Biochemist: This site on TusC, a bacterial sulfurtransferase complex subunit, mixes greasy side chains with charged and polar ones. How does a minibinder cover the former while satisfying the latter?

The target is MSAEAMKKVLVVMRHAPYGTFYAFEGLQTLLIMGAYELDLGVAFVDDGVYVITRNQNPKALQVKQVAQTFPALPDFEVHRFYVLEDSLKERGLTLDDLVIQPQVIDRAALAALFEEHAAVLPF

The starting binder is SKEDKKLDRLNDLLEKYEEAGDYKKAKETLKKIMILHFKRLHRMAEAMKNPKESEIREIIIKIADENIKKLLNQ

Predicted complex (target, then binder):
């Protein structure tokens, strides 16, 4: 039992939580894979920043469910969260607009994350 | 793809059943959605062509297939 290092998997949330189901699928991937011996990270880029944006549309049930679940992900063994600074700035958002507090990263740091992870799964 | 179109139809049905309070049909529909989701995850992993990714590819495929099997046995 000497395989103590866990493989790193980065889930990249790229799509807004409404109009498609990619955000739901990314969330389900995180919830399931957290039960395995994997070191999971989540990066929010482009329209994916809206996945974790506070109070955007109370009438959209799936949007509310997705946003409410991300704060609970540490209980499911997902502890690393990142957001691309340019994606926030391009949309006029700040950390105060988000329901979690991801690490704000630039494009160079994002590229380093891609190289660091054994797999990058885009949603 | 055909799977993407089927997923869209199932997601519409899920919303319909949830709004109608038909939770038995909503649960059955969600099961179908989750099977398609894991089939997609399997295909995403198969598409990982870098030889350096071969070990993680097999791990993800195993996760996807195990969860499909669990759902089919419900």
């Amino acid at each position: 039992m000497s395989a103590e290092a866990m493989k790193k998997v980065l889930v990249v949330m790229r799509h807004a939580p409404y109009g498609t189901f990619y955000a739901f699928e990314g969330l389900q991937t995180l919830l399931i894979m957290g039960a395995y011996e994997l070191d999971l990270g989540v990066a929010f880029v482009d329209d994916g920043v809206y996945v974790i944006t506070r109070n955007q549309n109370p009438k959209a049930l799936q949007v509310k469910q997705v946003a409410q679940t991300f704060p609970a992900l540490p209980d499911f063994e997902v502890h690393r969260f990142y957001v691309l600074e340019d994606s926030l700035k391009e949309r006029g958002l700040t950390l105060d607009d988000l329901v979690i507090q991801p690490q704000v990263i630039d494009r160079a740091a994002l590229a380093a994350l891609f190289e660091e992870h054994a797999a990058v799964l885009p949603f | 793809s055909k799977e993407d179109k089927k997923l869209d139809r199932l997601n519409d049905l899920l919303e319909k059943y949830e709004e109608a309070g038909d939770y038995k049909k909503a649960k059955e529909t969600l099961k179908k959605i989750m099977i398609l989701h894991f089939k997609r995850l399997h295909r995403m992993a198969e598409a990982m062509k870098n030889p350096k990714e071969s070990e993680i590819r097999e791990i993800i495929i195993k996760i996807a297939d195990e969860n499909i099997k669990k759902l089919l046995n419900q």

Structural biologist: We can compare candidates with the template, the best design so far. All structures and binding effects here are computed, with no experimental test.

Biochemist: Binder Lys70, in helix 3, has no steady target contact. Is binding worse or better with Lys70Glu?

Structural biologist: Neither; predicted binding is unchanged. Glutamate finds no lasting partner either, so the charge probably matters little.

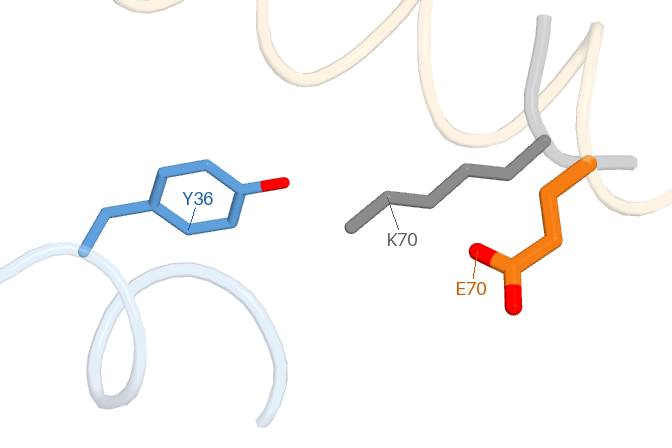
Lys70Glu near target Tyr36, with the old side chain gray, the new one orange and target residues blue. Here and below, any dashes link polar atoms that lie close in one sampled model; some don't hold up in repeat predictions, and the text doesn't count them.

Biochemist: Binder Asn11, in helix 1, touches target Phe21; binder Ile56, in helix 3, meets target Lys7, Val9, Ala118 and Ala119. How does Asn11Ile + Ile56Tyr rate for affinity?

Structural biologist: Strongly negative, by prediction. No reliable arrangement emerges. Tyrosine may crowd isoleucine's niche, but either change could be responsible.

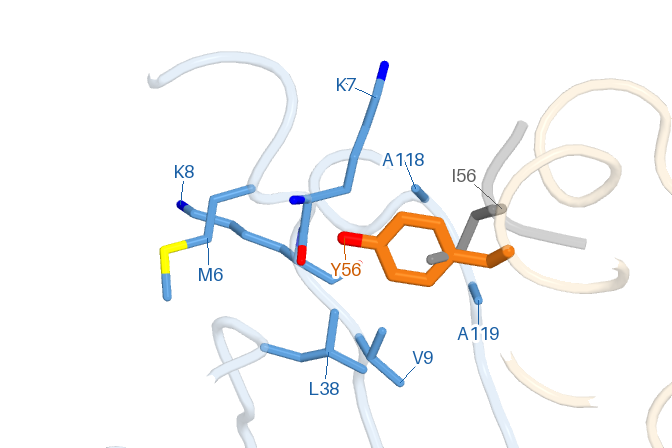
Ile56Tyr among target Lys7, Val9, Ala118 and Ala119.

Biochemist: Binder Leu30, in helix 2, grazes target Phe24. Should Leu30Tyr leave binding intact or alter it?

Structural biologist: Expect it to improve; this becomes the template. Tyrosine only brushes target Gln28, while elsewhere binder Leu14 reaches target Leu61. The local contacts don't explain the gain.

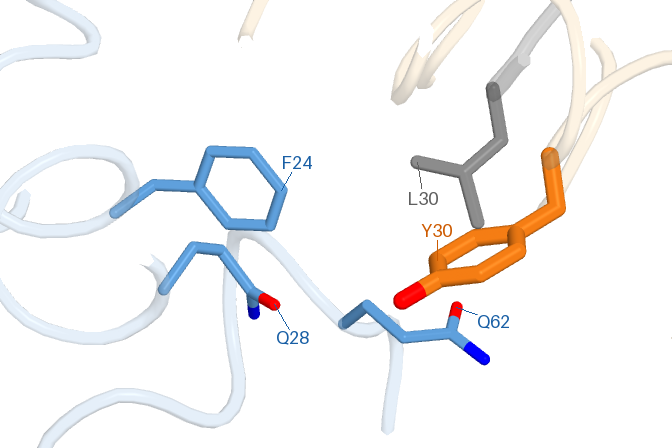
Leu30Tyr beside target Phe24, Gln28 and Gln62.

Biochemist: Binder His37, in helix 2, rests against target Glu25 and Gln28. Is His37Arg an improvement or a regression?

Structural biologist: A predicted regression. Arginine touches target Phe24 and Glu25, but binder Ile33 and Met34 lose that phenylalanine. The longer side chain may disturb its neighbors.

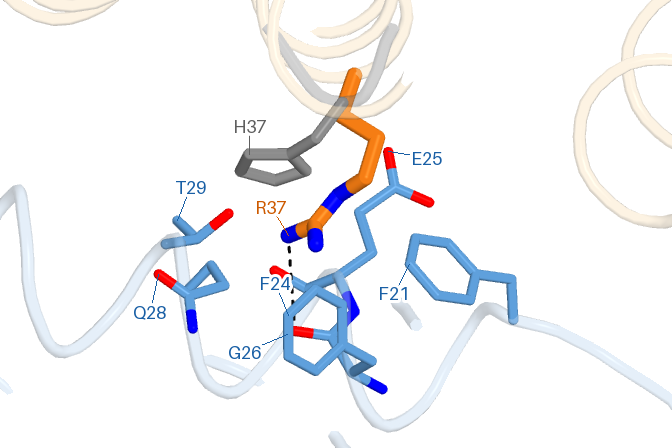
His37Arg with target Phe24, Glu25 and Gln28.

Biochemist: Binder Leu14, in helix 1, contacts target Leu61; binder Ile63, in helix 3, contacts target Ile32 and Tyr36. Would Leu14Tyr + Ile63Gly tighten or loosen the grip?

Structural biologist: Tighten it, in the model, so both carry forward. Tyrosine keeps target Leu61, which binder Tyr30 and Ile33 now reach too, while glycine only skims the old partners. Neither change can take sole credit.

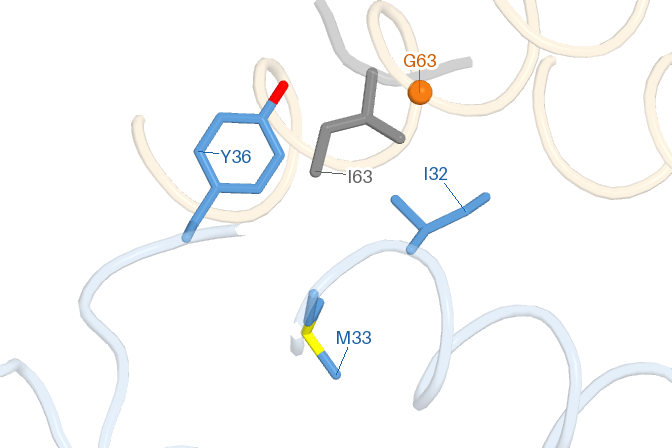
Ile63Gly opposite target Ile32, Met33 and Tyr36.

Biochemist: Binder Glu55, in helix 3, forms a salt bridge with target Lys7. Would Glu55Asp bind better or worse?

Structural biologist: About the same, as modeled. The binder shifts, but the shorter acid keeps the bridge.

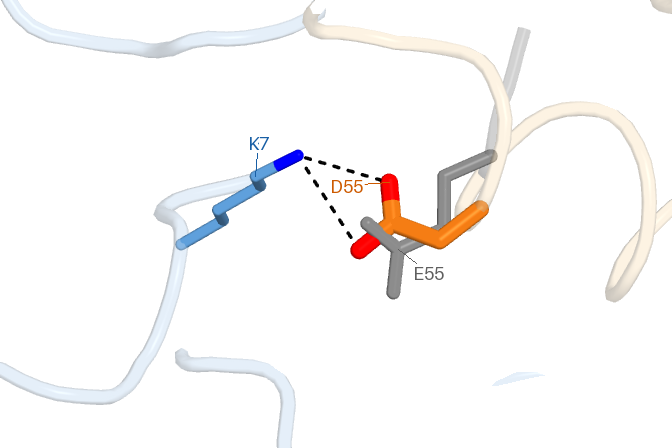
Glu55Asp beside target Lys7.

Biochemist: Binder Leu41, in helix 2, lies against target Glu25 and Gln28. Is binding worse or better with Leu41Phe?

Structural biologist: Far worse, by prediction. The binder has no dependable placement, perhaps because the rigid ring cannot fit.

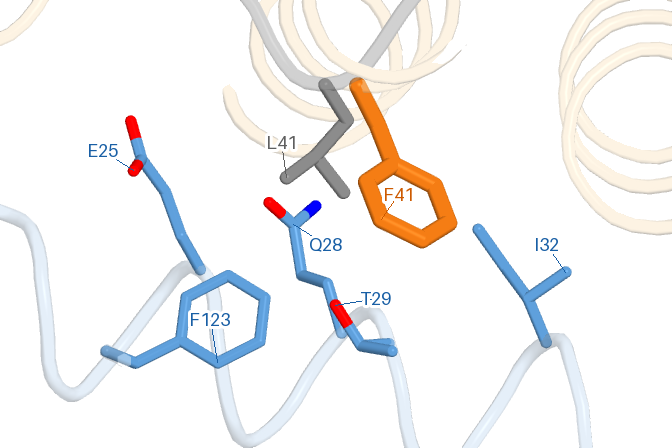
Leu41Phe with target Glu25, Gln28 and Thr29.

Biochemist: Binder Phe38, in helix 2, touches target Ile32; binder Ile60, in helix 3, touches target Thr29 and Met33. Is Phe38Leu + Ile60Gln positive, negative or null?

Structural biologist: Strongly negative for predicted affinity, with no credible complex. Shrinking one hydrophobic side chain and making another polar could each weaken packing.

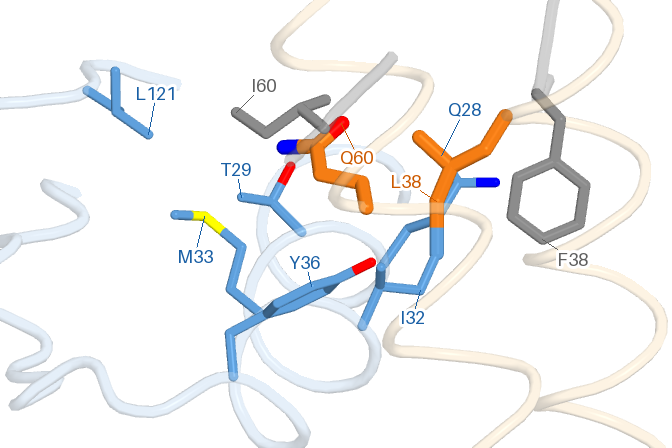
Phe38Leu + Ile60Gln around target Thr29, Ile32 and Met33.

Biochemist: Binder Gly63 scarcely reaches target Ile32 and Tyr36. Should Gly63Leu leave binding intact or alter it?

Structural biologist: Alter it for the worse, the model says. Leucine engages both, plus target Met33, but binder Leu41 loses target Glu25 and Gln28. Bulk here may displace the neighboring helix.

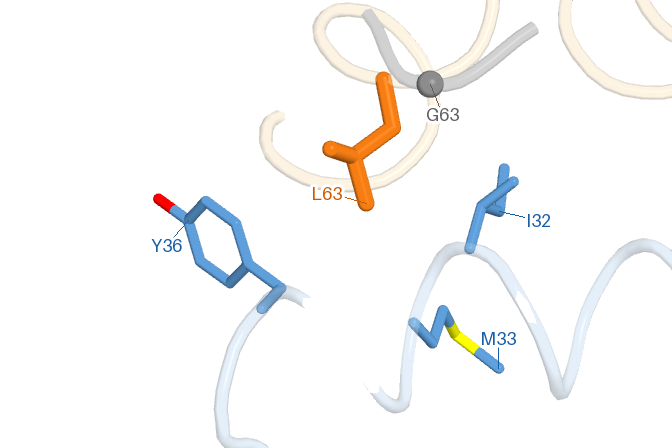
Gly63Leu opposite target Ile32, Met33 and Tyr36.

Biochemist: Binder Phe38 covers target Ile32; binder Lys62, in helix 3, grazes target Tyr36. Is Phe38Val + Lys62Tyr an improvement or a regression?

Structural biologist: A large predicted regression, without a trustworthy complex. Both candidates replacing Phe38 suffer, suggesting its ring matters, though neither isolates it.

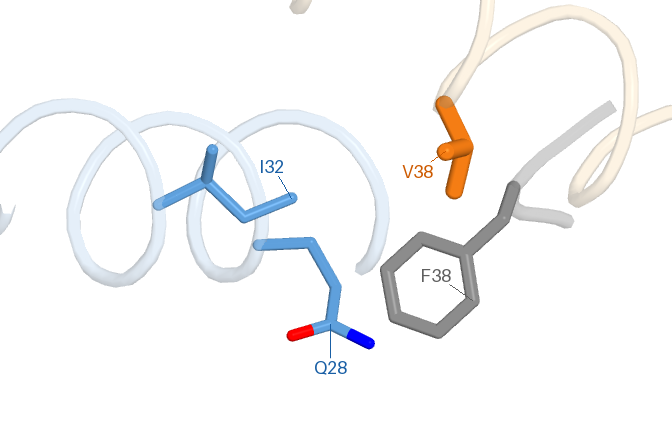
Phe38Val beside target Gln28 and Ile32.

Biochemist: Would Leu41Ala, at the contact with target Glu25 and Gln28, tighten or loosen the grip?

Structural biologist: Loosen it greatly, as modeled. Alanine merely grazes target Ile32, and the salt bridge to target Lys7 disappears. A methyl group is probably too small.

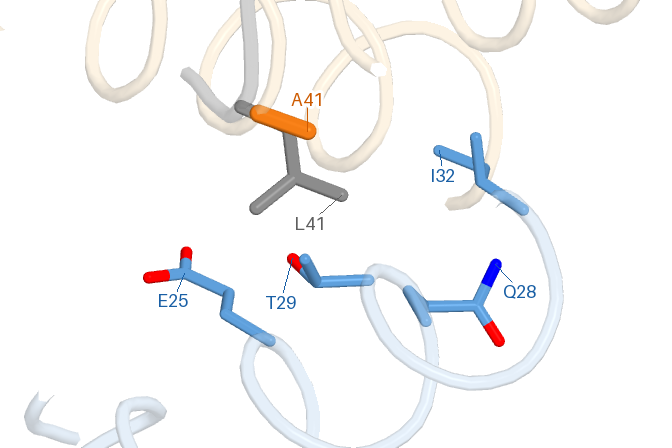
Leu41Ala with target Glu25, Gln28 and Ile32.

Biochemist: Binder His37 now touches target Phe21 and Phe24 and hydrogen-bonds to target Glu25 and Gln62. Would His37Asn bind better or worse?

Structural biologist: Far worse, by prediction. Asparagine retains only target Phe24. Histidine seems to combine packing with a hydrogen-bond geometry that neither asparagine nor arginine reproduces.

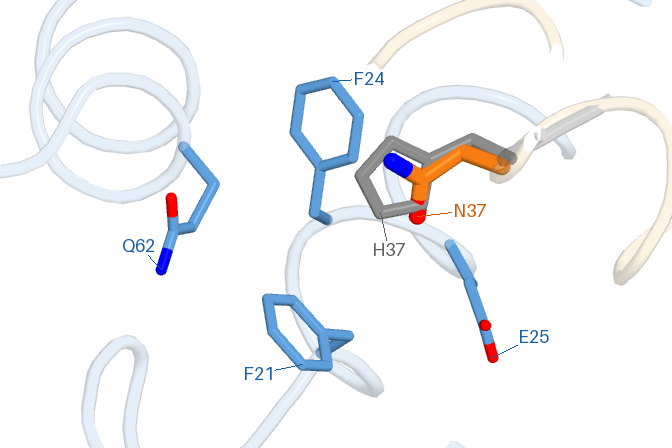
His37Asn among target Phe21, Phe24, Glu25 and Gln62.

Biochemist: Is binding worse or better with Leu41Ile, again at the contact with target Glu25 and Gln28?

Structural biologist: Better, as computed, and it becomes the template. Isoleucine keeps both partners, and binder Phe38 gains target Gln28. Branching nearer the backbone may fit more snugly.

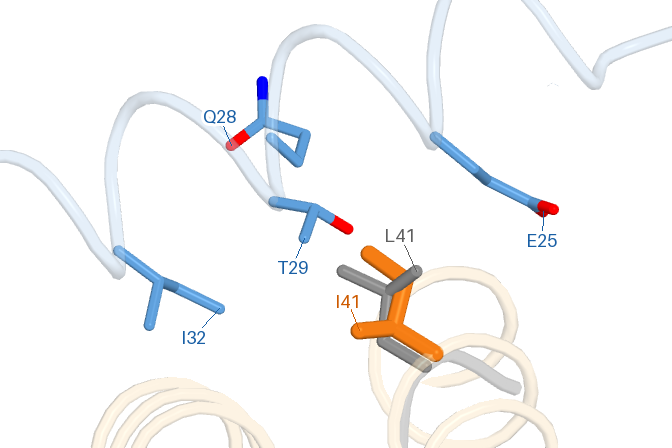
Leu41Ile with target Glu25, Gln28 and Thr29.

Biochemist: Binder Ile41 now holds target Glu25 and Gln28. How does Ile41Tyr rate?

Structural biologist: Strongly negative for predicted affinity; no convincing arrangement remains. Together with phenylalanine and alanine, this suggests a space suited to a medium aliphatic side chain.

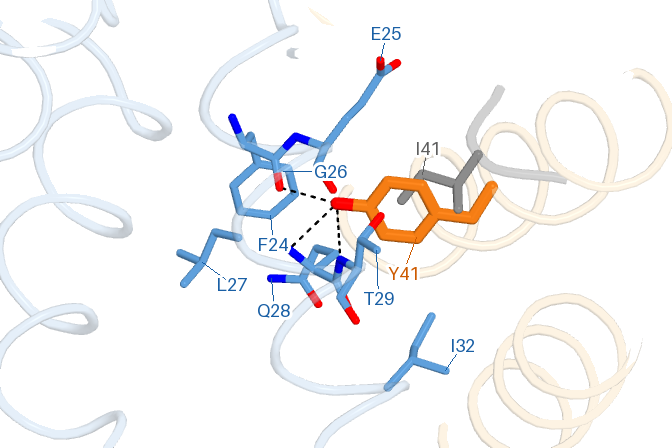
Ile41Tyr with target Glu25, Gln28 and Thr29.

Biochemist: Binder Ile33, in helix 2, touches target Leu61. Should Ile33Val leave binding intact or alter it?

Structural biologist: Expect it to stay intact. Valine keeps that contact, so the extra carbon seems dispensable.

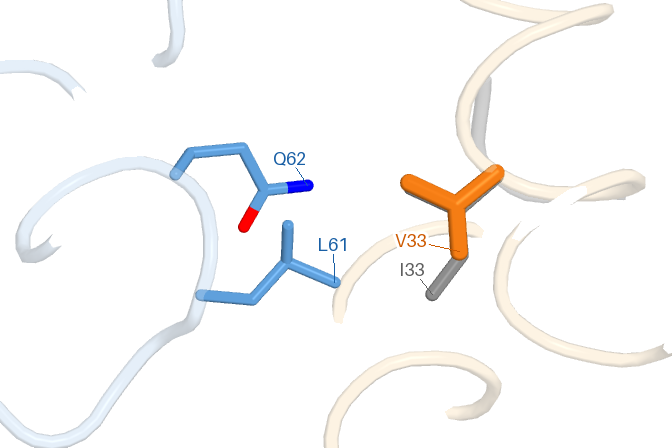
Ile33Val beside target Leu61 and Gln62.

Biochemist: Binder Leu7, in helix 1, leans on target Phe21. Is Leu7Val an improvement or a regression?

Structural biologist: Neither; predicted binding is on par. Valine still reaches the ring, which apparently suffices.

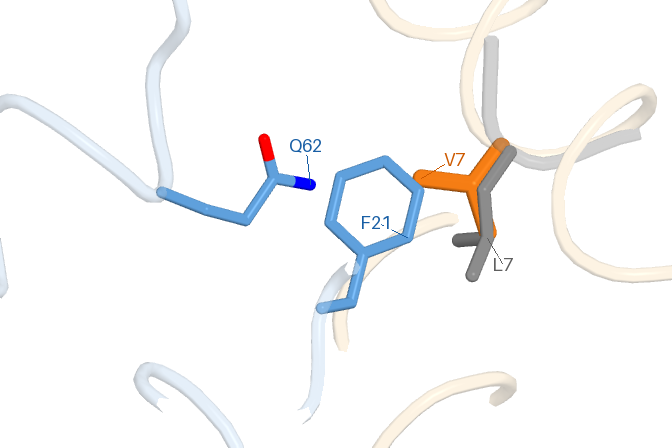
Leu7Val near target Phe21 and Gln62.

Biochemist: Binder Tyr30 contacts target Leu61. Would Tyr30Phe tighten or loosen the grip?

Structural biologist: Neither, the model suggests. Phenylalanine preserves the contact, so the hydroxyl appears unnecessary.

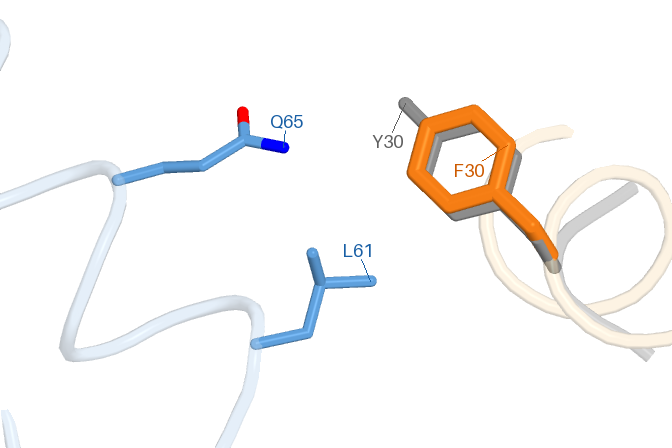
Tyr30Phe beside target Leu61 and Gln65.

Biochemist: In binder helix 1, Asp4 touches target Phe21 and Asp8 skims it. Would Asp4Leu + Asp8Met bind better or worse?

Structural biologist: About the same, by prediction. Leucine touches and methionine skims that ring, so greasier side chains seemingly add little.

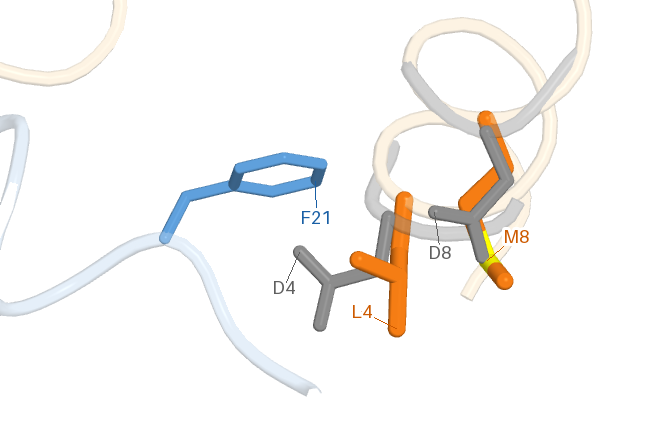
Asp4Leu + Asp8Met near target Phe21.

Biochemist: Is binding worse or better with Tyr30Val, at the contact with target Leu61?

Structural biologist: Unchanged, as modeled. Valine also reaches that leucine, so aromaticity seems unnecessary in this template, and tyrosine's earlier advantage remains unexplained.

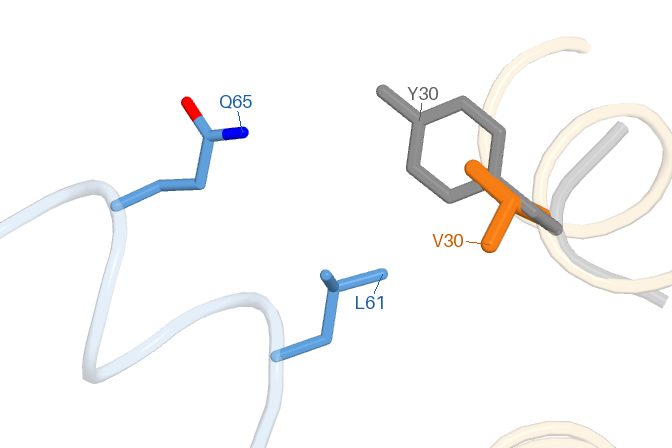
Tyr30Val beside target Leu61 and Gln65.

Biochemist: Which candidate ranks best overall?

Structural biologist: Leu14Tyr + Leu30Tyr + Leu41Ile + Ile63Gly, with a confidently modeled interface and far better predicted binding than the start.

Its sequence is SKEDKKLDRLNDLYEKYEEAGDYKKAKETYKKIMILHFKRIHRMAEAMKNPKESEIREIIIKGADENIKKLLNQ

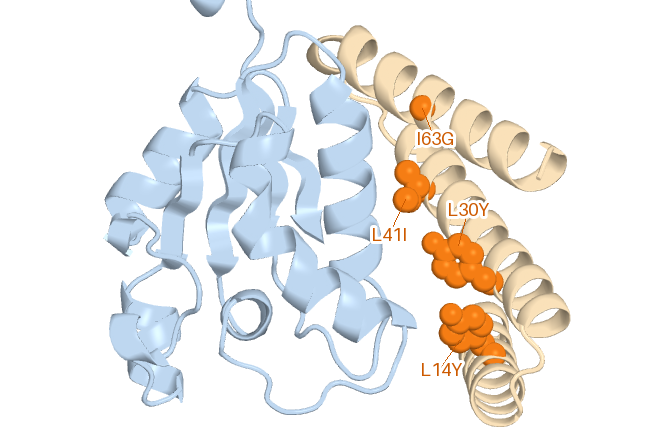
The final complex, with the target pale blue, the binder pale orange and side chains differing from the start as orange spheres.

Biochemist: What does TusC want from a binder?

Structural biologist: The predictions favor a closely fitted binder helix 2: His37 hydrogen-bonding to target Glu25 and Gln62, Ile41 against target Glu25 and Gln28, and probably Phe38 over target Ile32. On binder helix 3, they support an acid facing target Lys7, glycine over leucine at 63 and, from paired changes only, keeping Ile56 and Ile60. Binder positions 7, 30 and 33 each accept the smaller valine. The predictions disfavor rings or alanine at 41, and arginine or asparagine at 37.